Substitutions in a nanobody against the BRPF3 bromodomain

Our target is the bromodomain of human Bromodomain and PHD finger-containing protein 3: LELMPFNVLLRTTLDLLQEKDPAHIFAEPVNLSEVPDYLEFISKPMDFSTMRRKLESHLYRTLEEFEEDFNLIVTNCMKYNAKDTIFHRAAVRLRDLGGAILRHA

Our starting binder is a nanobody of 119 residues: EVQLVESGGGVVQPGGSLRLSCAASGFTLSDSAMSWVRQAPGKGPEWVSSIIGKSDFTMYADSVKGRFTISRDNSKNTLYLQMNSLRPEDTALYYCAKDRPSPSGTDRSSQGTLVTVSS

The site comprises target loop residues P22 to I25, V30, V35, D37, N81, A82, D84 and T85, with F41, Y80, I86, F87, R89 and R93 on helices. Numbering runs sequentially along each chain and follows no antibody scheme. Every structure and every verdict on binding here comes from computation, with nothing measured. Each round alters the best design so far, the incumbent.

We begin in the binder's CDR3 loop, where the backbone of T106 hydrogen bonds to target D84. Should T106Y bind worse than the starting design? No, it is predicted to bind about the same. Tyrosine keeps that bond, adds one to the D84 backbone and lies against D84 and T85, but these contacts bring no clear gain, and the incumbent stays.

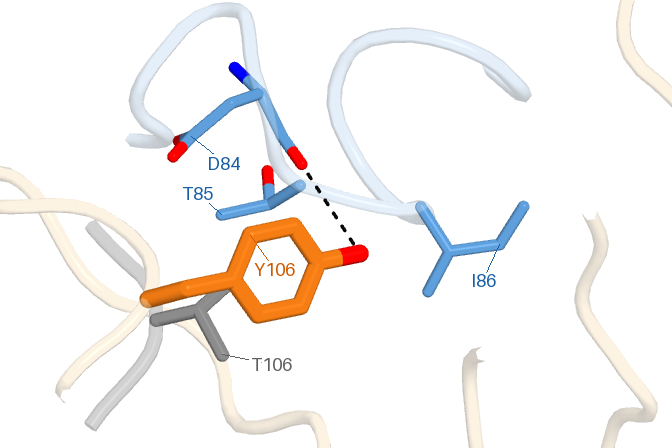
T106Y beside target D84, T85 and I86, with the old side chain gray, the new one orange and target residues blue. Throughout, dashed lines are the polar contacts of just the one model drawn; only those that persist from model to model count as bonds in the text.

Next door, binder G105 only grazes target A82, D84 and T85. Would dropping G105M mean missing a better binder? No, predicted binding is about level. Methionine rests against D84, whose charged side chain probably offers it little reward.

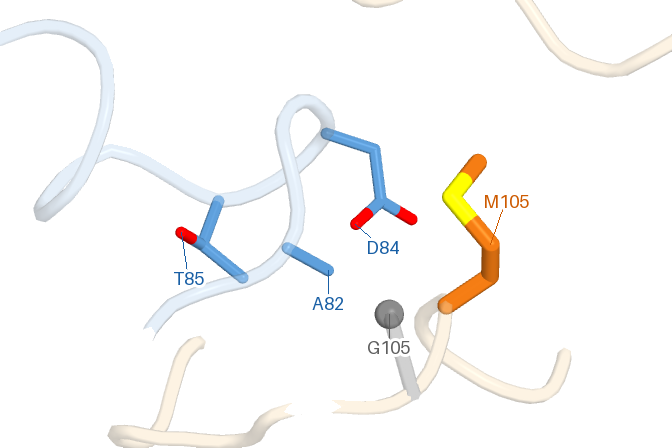
G105M with target A82, D84 and T85.

Return to binder T106 and its backbone bond to target D84. If T106R were built, would it beat the incumbent? Probably not; they are modelled as even. Arginine forms a salt bridge with D84, but the binder shifts and its I52 and D99 leave target I86, perhaps cancelling the benefit.

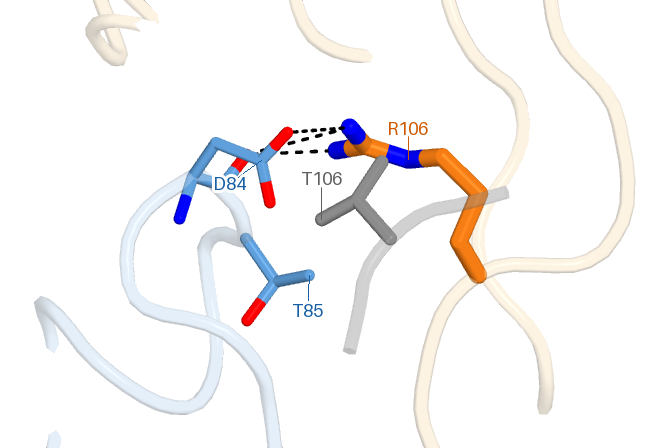
T106R with target D84 and T85, the old binder overlaid on the new pose.

Binder R100, also in CDR3, just brushes target F87. What does R100L do to affinity? It leaves the prediction essentially unchanged. Leucine hardly reaches target T85 and F87, suggesting that neither side chain contributes much.

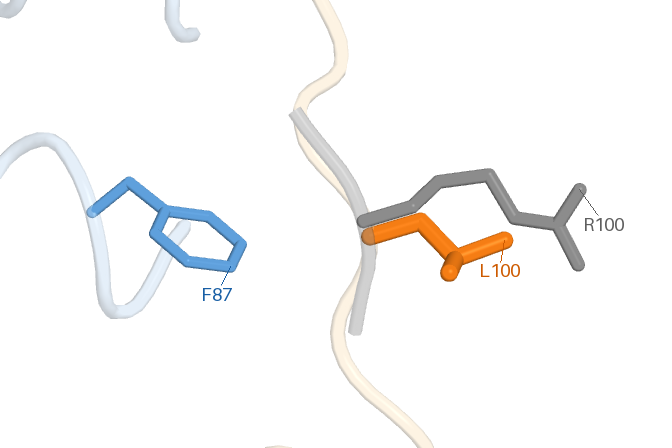
R100L near target F87.

On either flank of CDR2, binder S50 touches target I86, and M59 touches I86 and R89. In CDR3, the S102 backbone bonds to target N81 and A82. Does S50F/M59D/S102H improve affinity? No, predicted affinity drops sharply, and no reliable pose emerges. A charge beside hydrophobic I86 could be costly, but we cannot separate the three substitutions.

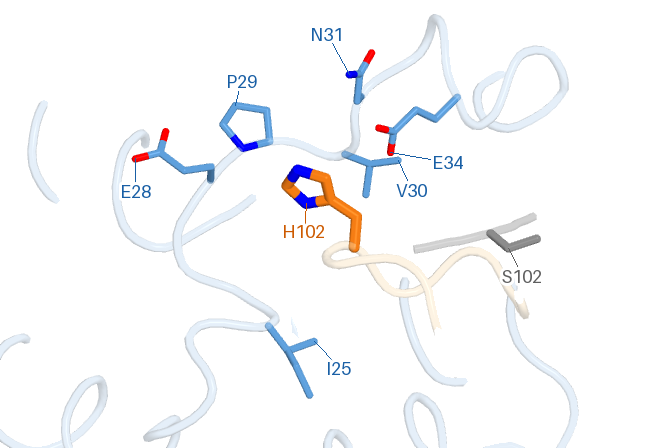
S102H with target I25, V30 and E34, the old binder overlaid on the new pose.

Take binder G105 again, on the fringe of target A82, D84 and T85. Would G105Y bind less well than the incumbent? Yes, by prediction it would, although tyrosine touches and hydrogen bonds to D84. Since flexible methionine is tolerated, the rigid ring may be harder to accommodate.

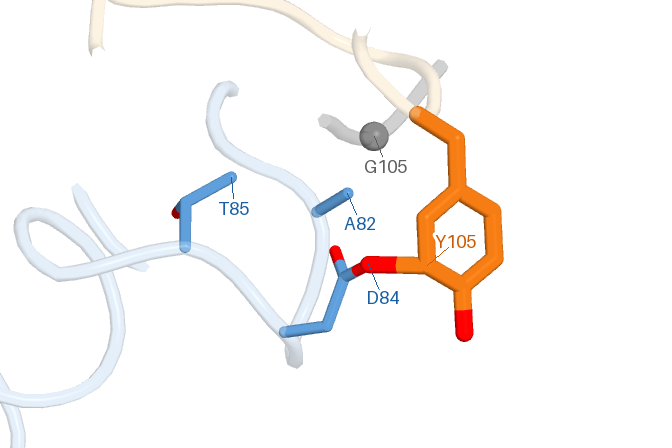
G105Y with target A82, D84 and T85.

Binder R100 still makes only glancing contact with target F87. Should R100F bind worse? Yes, it is computed to be worse. The two rings scarcely meet, and binder F57 loses target A23, which may account for some of the decline.

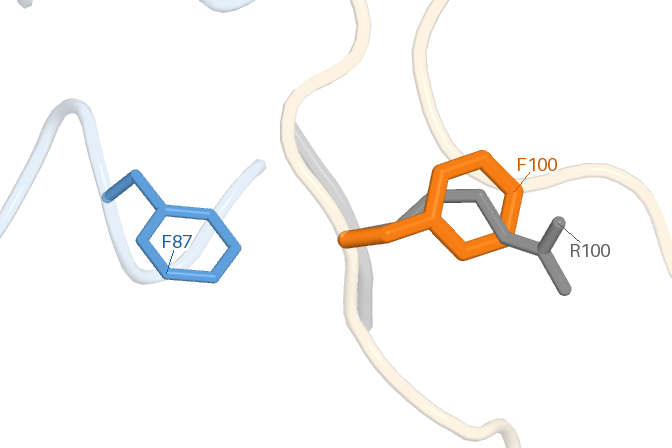
R100F near target F87.

Binder P101 nestles against target V35, Y80 and F87. Would we miss a better binder by discarding P101N? No, predicted binding falls steeply, and the complex cannot be placed with confidence. A short polar side chain probably suits these hydrophobic neighbours poorly.

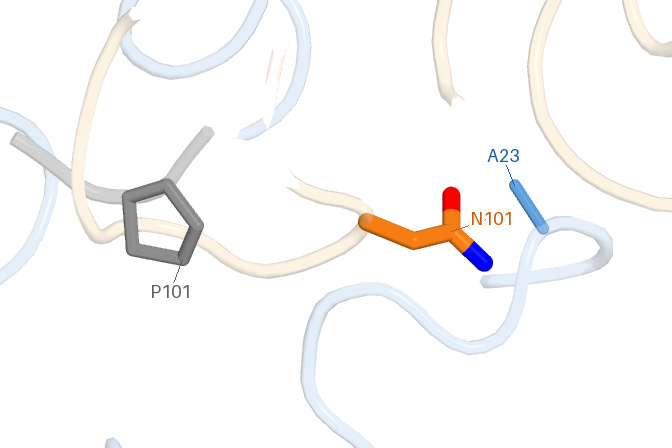
P101N with target A23, the old binder overlaid on the new pose.

Binder S50 and D99 both lean on target I86, while R100 skims F87. Would S50Y/D99W/R100Y beat the incumbent? Probably not; it falls far short in the model, with no dependable pose. The large rings may crowd I86 and F87, though none can be blamed alone.

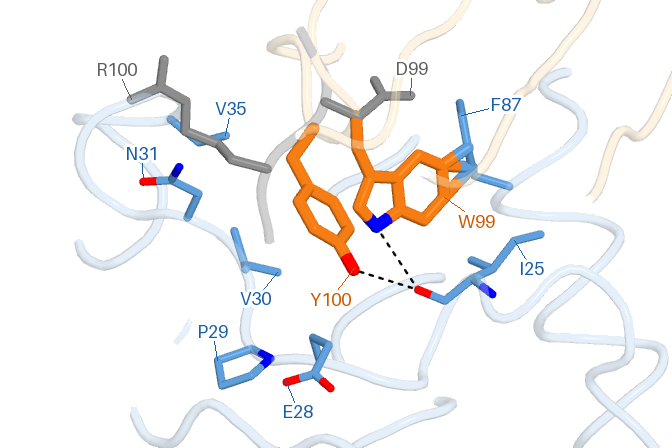
R100Y and D99W with target I25, V30, V35 and F87, the old binder overlaid on the new pose.

Consider binder P101 again, among target V35, Y80 and F87. What does P101R do to affinity? It raises predicted affinity, giving us a new incumbent. Arginine keeps those contacts, reaches target V30 and hydrogen bonds to the I25 backbone. Its long hydrocarbon stem plausibly suits the pocket walls while its tip finds a partner beyond asparagine's reach.

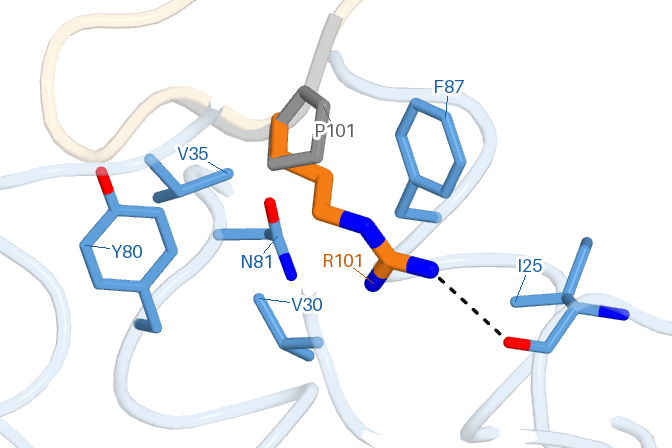
P101R among target I25, V30, V35, Y80 and F87.

With R101 in place, binder S102 holds target N81 and A82 through its backbone. Does S102L improve affinity? No, computed affinity plunges, and the pose becomes uncertain. Even backbone bonds can depend on the side chain, and a small one may be what lets this loop sit close.

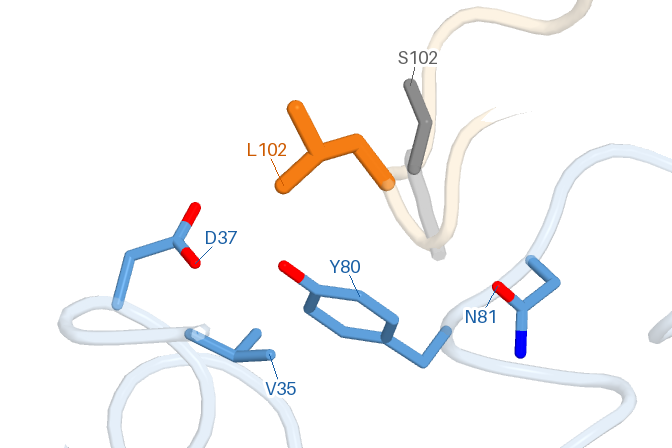
S102L with target V35, D37, Y80 and N81.

In CDR1, binder A33 lies at the edge of target I86 and F87. Would A33L bind less well? No, about as well, the model says, so alanine stays. Leucine engages both residues, but binder S55, F57 and M59 lose contacts with target P22, A23 and I86 respectively, which looks like an even trade.

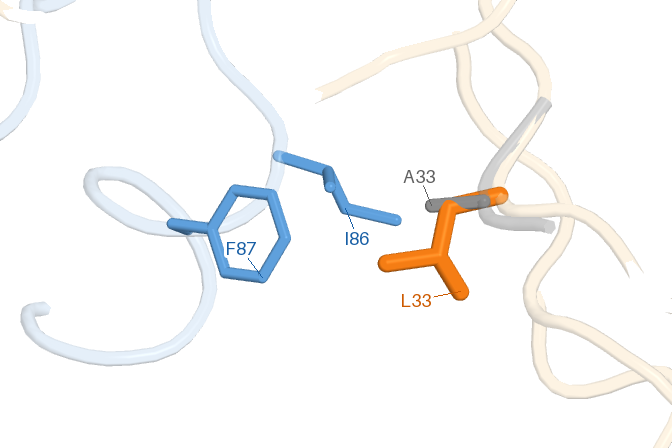
A33L with target I86 and F87.

Binder R101 reaches across the pocket to target I25, P103 rests on target F41 and Y80, and T106 bonds to target D84. Should R101L/P103Q/T106R bind worse? Yes, it is predicted to. In a shifted pose, Q103 takes over the I25 bond and R106 forms a salt bridge with D84, while L101 merely grazes F87. The rearranged loop apparently fails to replace what it gives up.

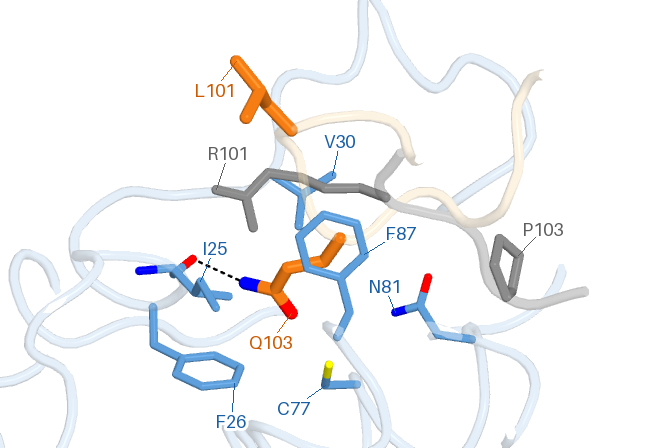
P103Q and R101L with target I25, F26, V30, C77 and F87, the old binder overlaid on the new pose.

The incumbent's T106 still offers target D84 just a backbone bond. Would dropping T106L mean missing a better binder? Yes, it is predicted to bind better, and we carry it forward. Leucine keeps the bond and settles against D84, while binder D99 gains target T85. A snugger fit may explain this, but tyrosine and arginine were tried alone only before P101R, so the comparison is imperfect.

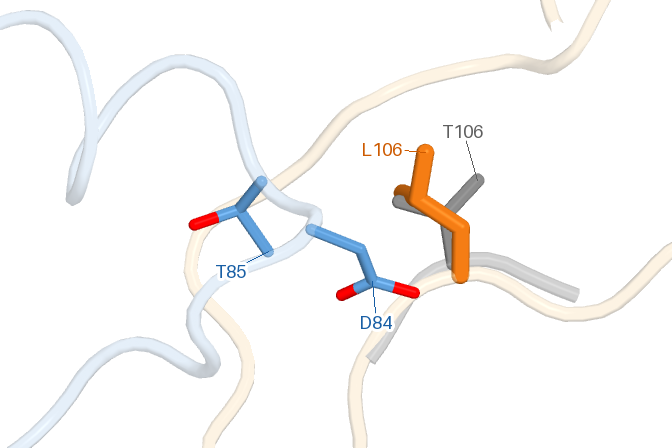
T106L with target D84 and T85.

Binder S104 has only faint contact with target A82. If built, would S104F beat the incumbent? Most likely, by a slight computed margin, and it becomes the incumbent. Phenylalanine hardly meets A82 either, but binder I52 gains target F87, so the benefit may be indirect.

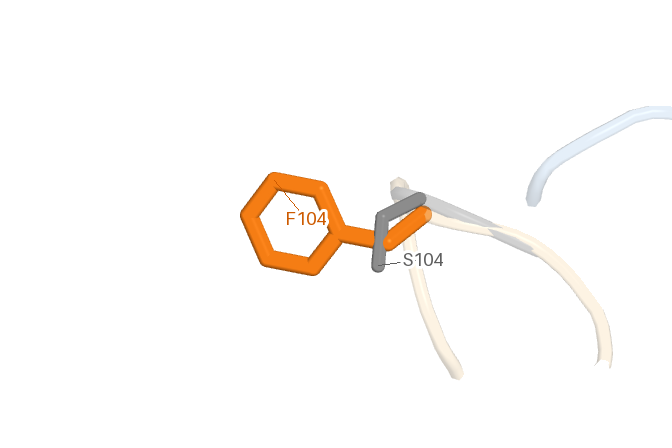
S104F, with no target residue close enough to draw.

Binder R101 now touches target V30, V35 and F87 and retains its I25 bond. What does R101W do to affinity? It lowers the expected affinity. Tryptophan contacts more of the pocket, adding target Y38, C77, Y80 and N81, but forfeits the hydrogen bond. That polar anchor seems to be worth more than extra bulk.

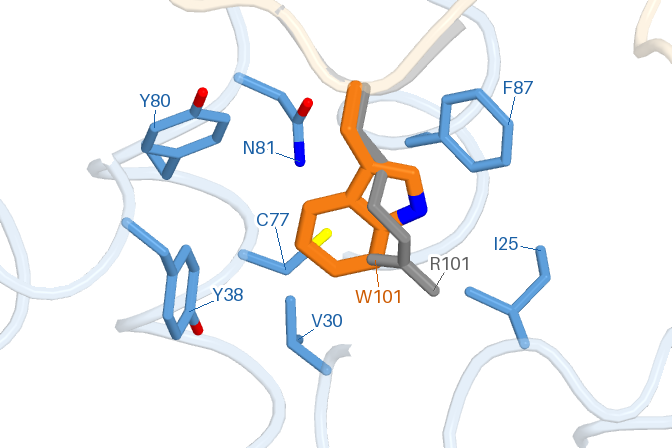
R101W among target I25, V30, Y38, C77, Y80 and F87.

Binder S55 in CDR2 skims target P22, R100 skims N81, T85 and F87, and F104 skims A82. Does S55R/R100E/F104H improve affinity? Yes, predicted affinity improves, and all three join the incumbent. They remain peripheral, with R55 near target H24, E100 near T85 and F87, and H104 near A82. The contacts do not explain the gain, and no single substitution can claim it.

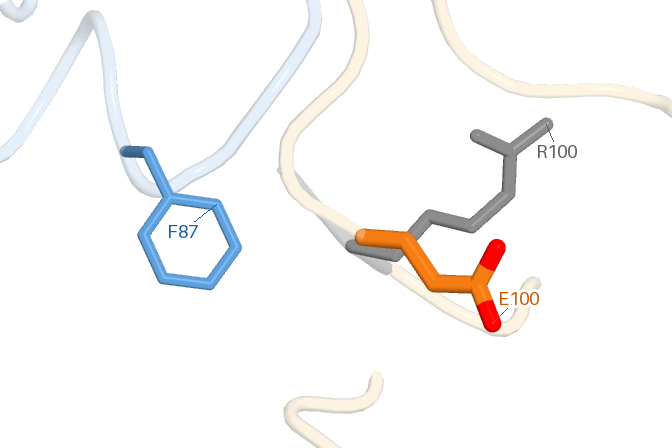
R100E near target F87.

Binder S102 bonds to target N81 and A82, P103 lies on F41 and Y80, and L106 holds D84 and T85. Would S102F/P103F/L106R bind less well? Yes, far less well by prediction, with no trustworthy pose. This echoes S102L, though the other two substitutions may contribute.

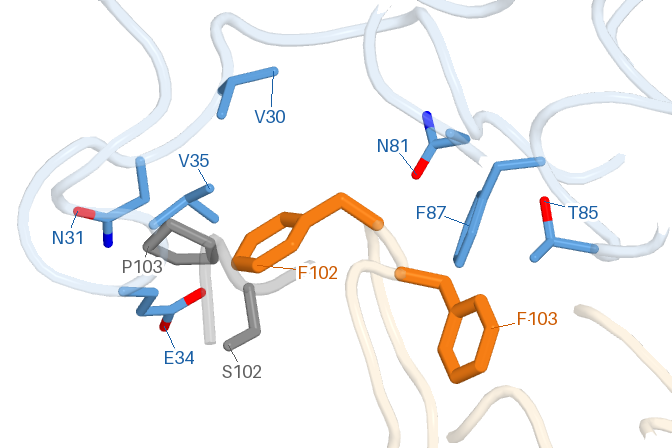
S102F and P103F with target V30, V35, N81 and F87, the old binder overlaid on the new pose.

Now take binder P103 alone, against target F41 and Y80. Should P103R bind worse? Yes, slightly worse in the model. Arginine keeps both contacts and bonds to the backbones of target K79 and Y80, but binder I52 loses target A23 and I86, and L106 loses T85. Proline's rigidity may help keep the rest of the interface seated.

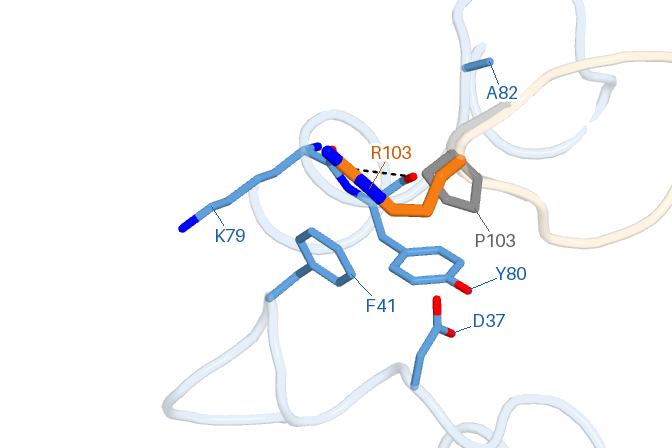
P103R with target F41, K79 and Y80.

The best design carries S55R/R100E/P101R/S104H/T106L, has a confidently modelled interface and is predicted to bind far better than the start: EVQLVESGGGVVQPGGSLRLSCAASGFTLSDSAMSWVRQAPGKGPEWVSSIIGKRDFTMYADSVKGRFTISRDNSKNTLYLQMNSLRPEDTALYYCAKDERSPHGLDRSSQGTLVTVSS

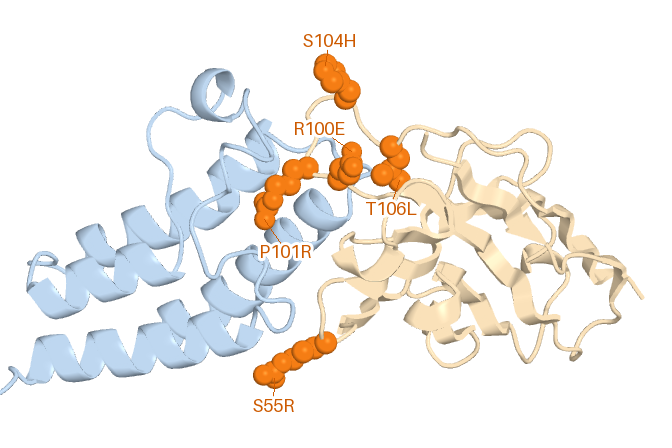
The final complex, with the target pale blue, the binder pale orange and side chains that differ from the start as orange spheres.

So what does this target want from a binder? The predictions favor a CDR3 with arginine at 101, long enough to pass target V30, V35 and F87 and bond to the I25 backbone. They favor a small serine at 102, its backbone bonded to target N81 and A82, proline narrowly over arginine at 103 against F41 and Y80, and leucine at 106 beside D84 and T85. Binder W47, S50, I52, M59 and D99 surround target I86, while binder F57 covers P22 and A23, though none of these binder positions is tested alone. At the rim, binder R55, E100 and H104 are favored as a set.

The predictions argue against asparagine or tryptophan at binder position 101, bulk at 102, phenylalanine at 100, tyrosine at 105, and combinations that put large rings around target I86. Added contacts are not enough by themselves, so ask what each substitution costs elsewhere in the interface.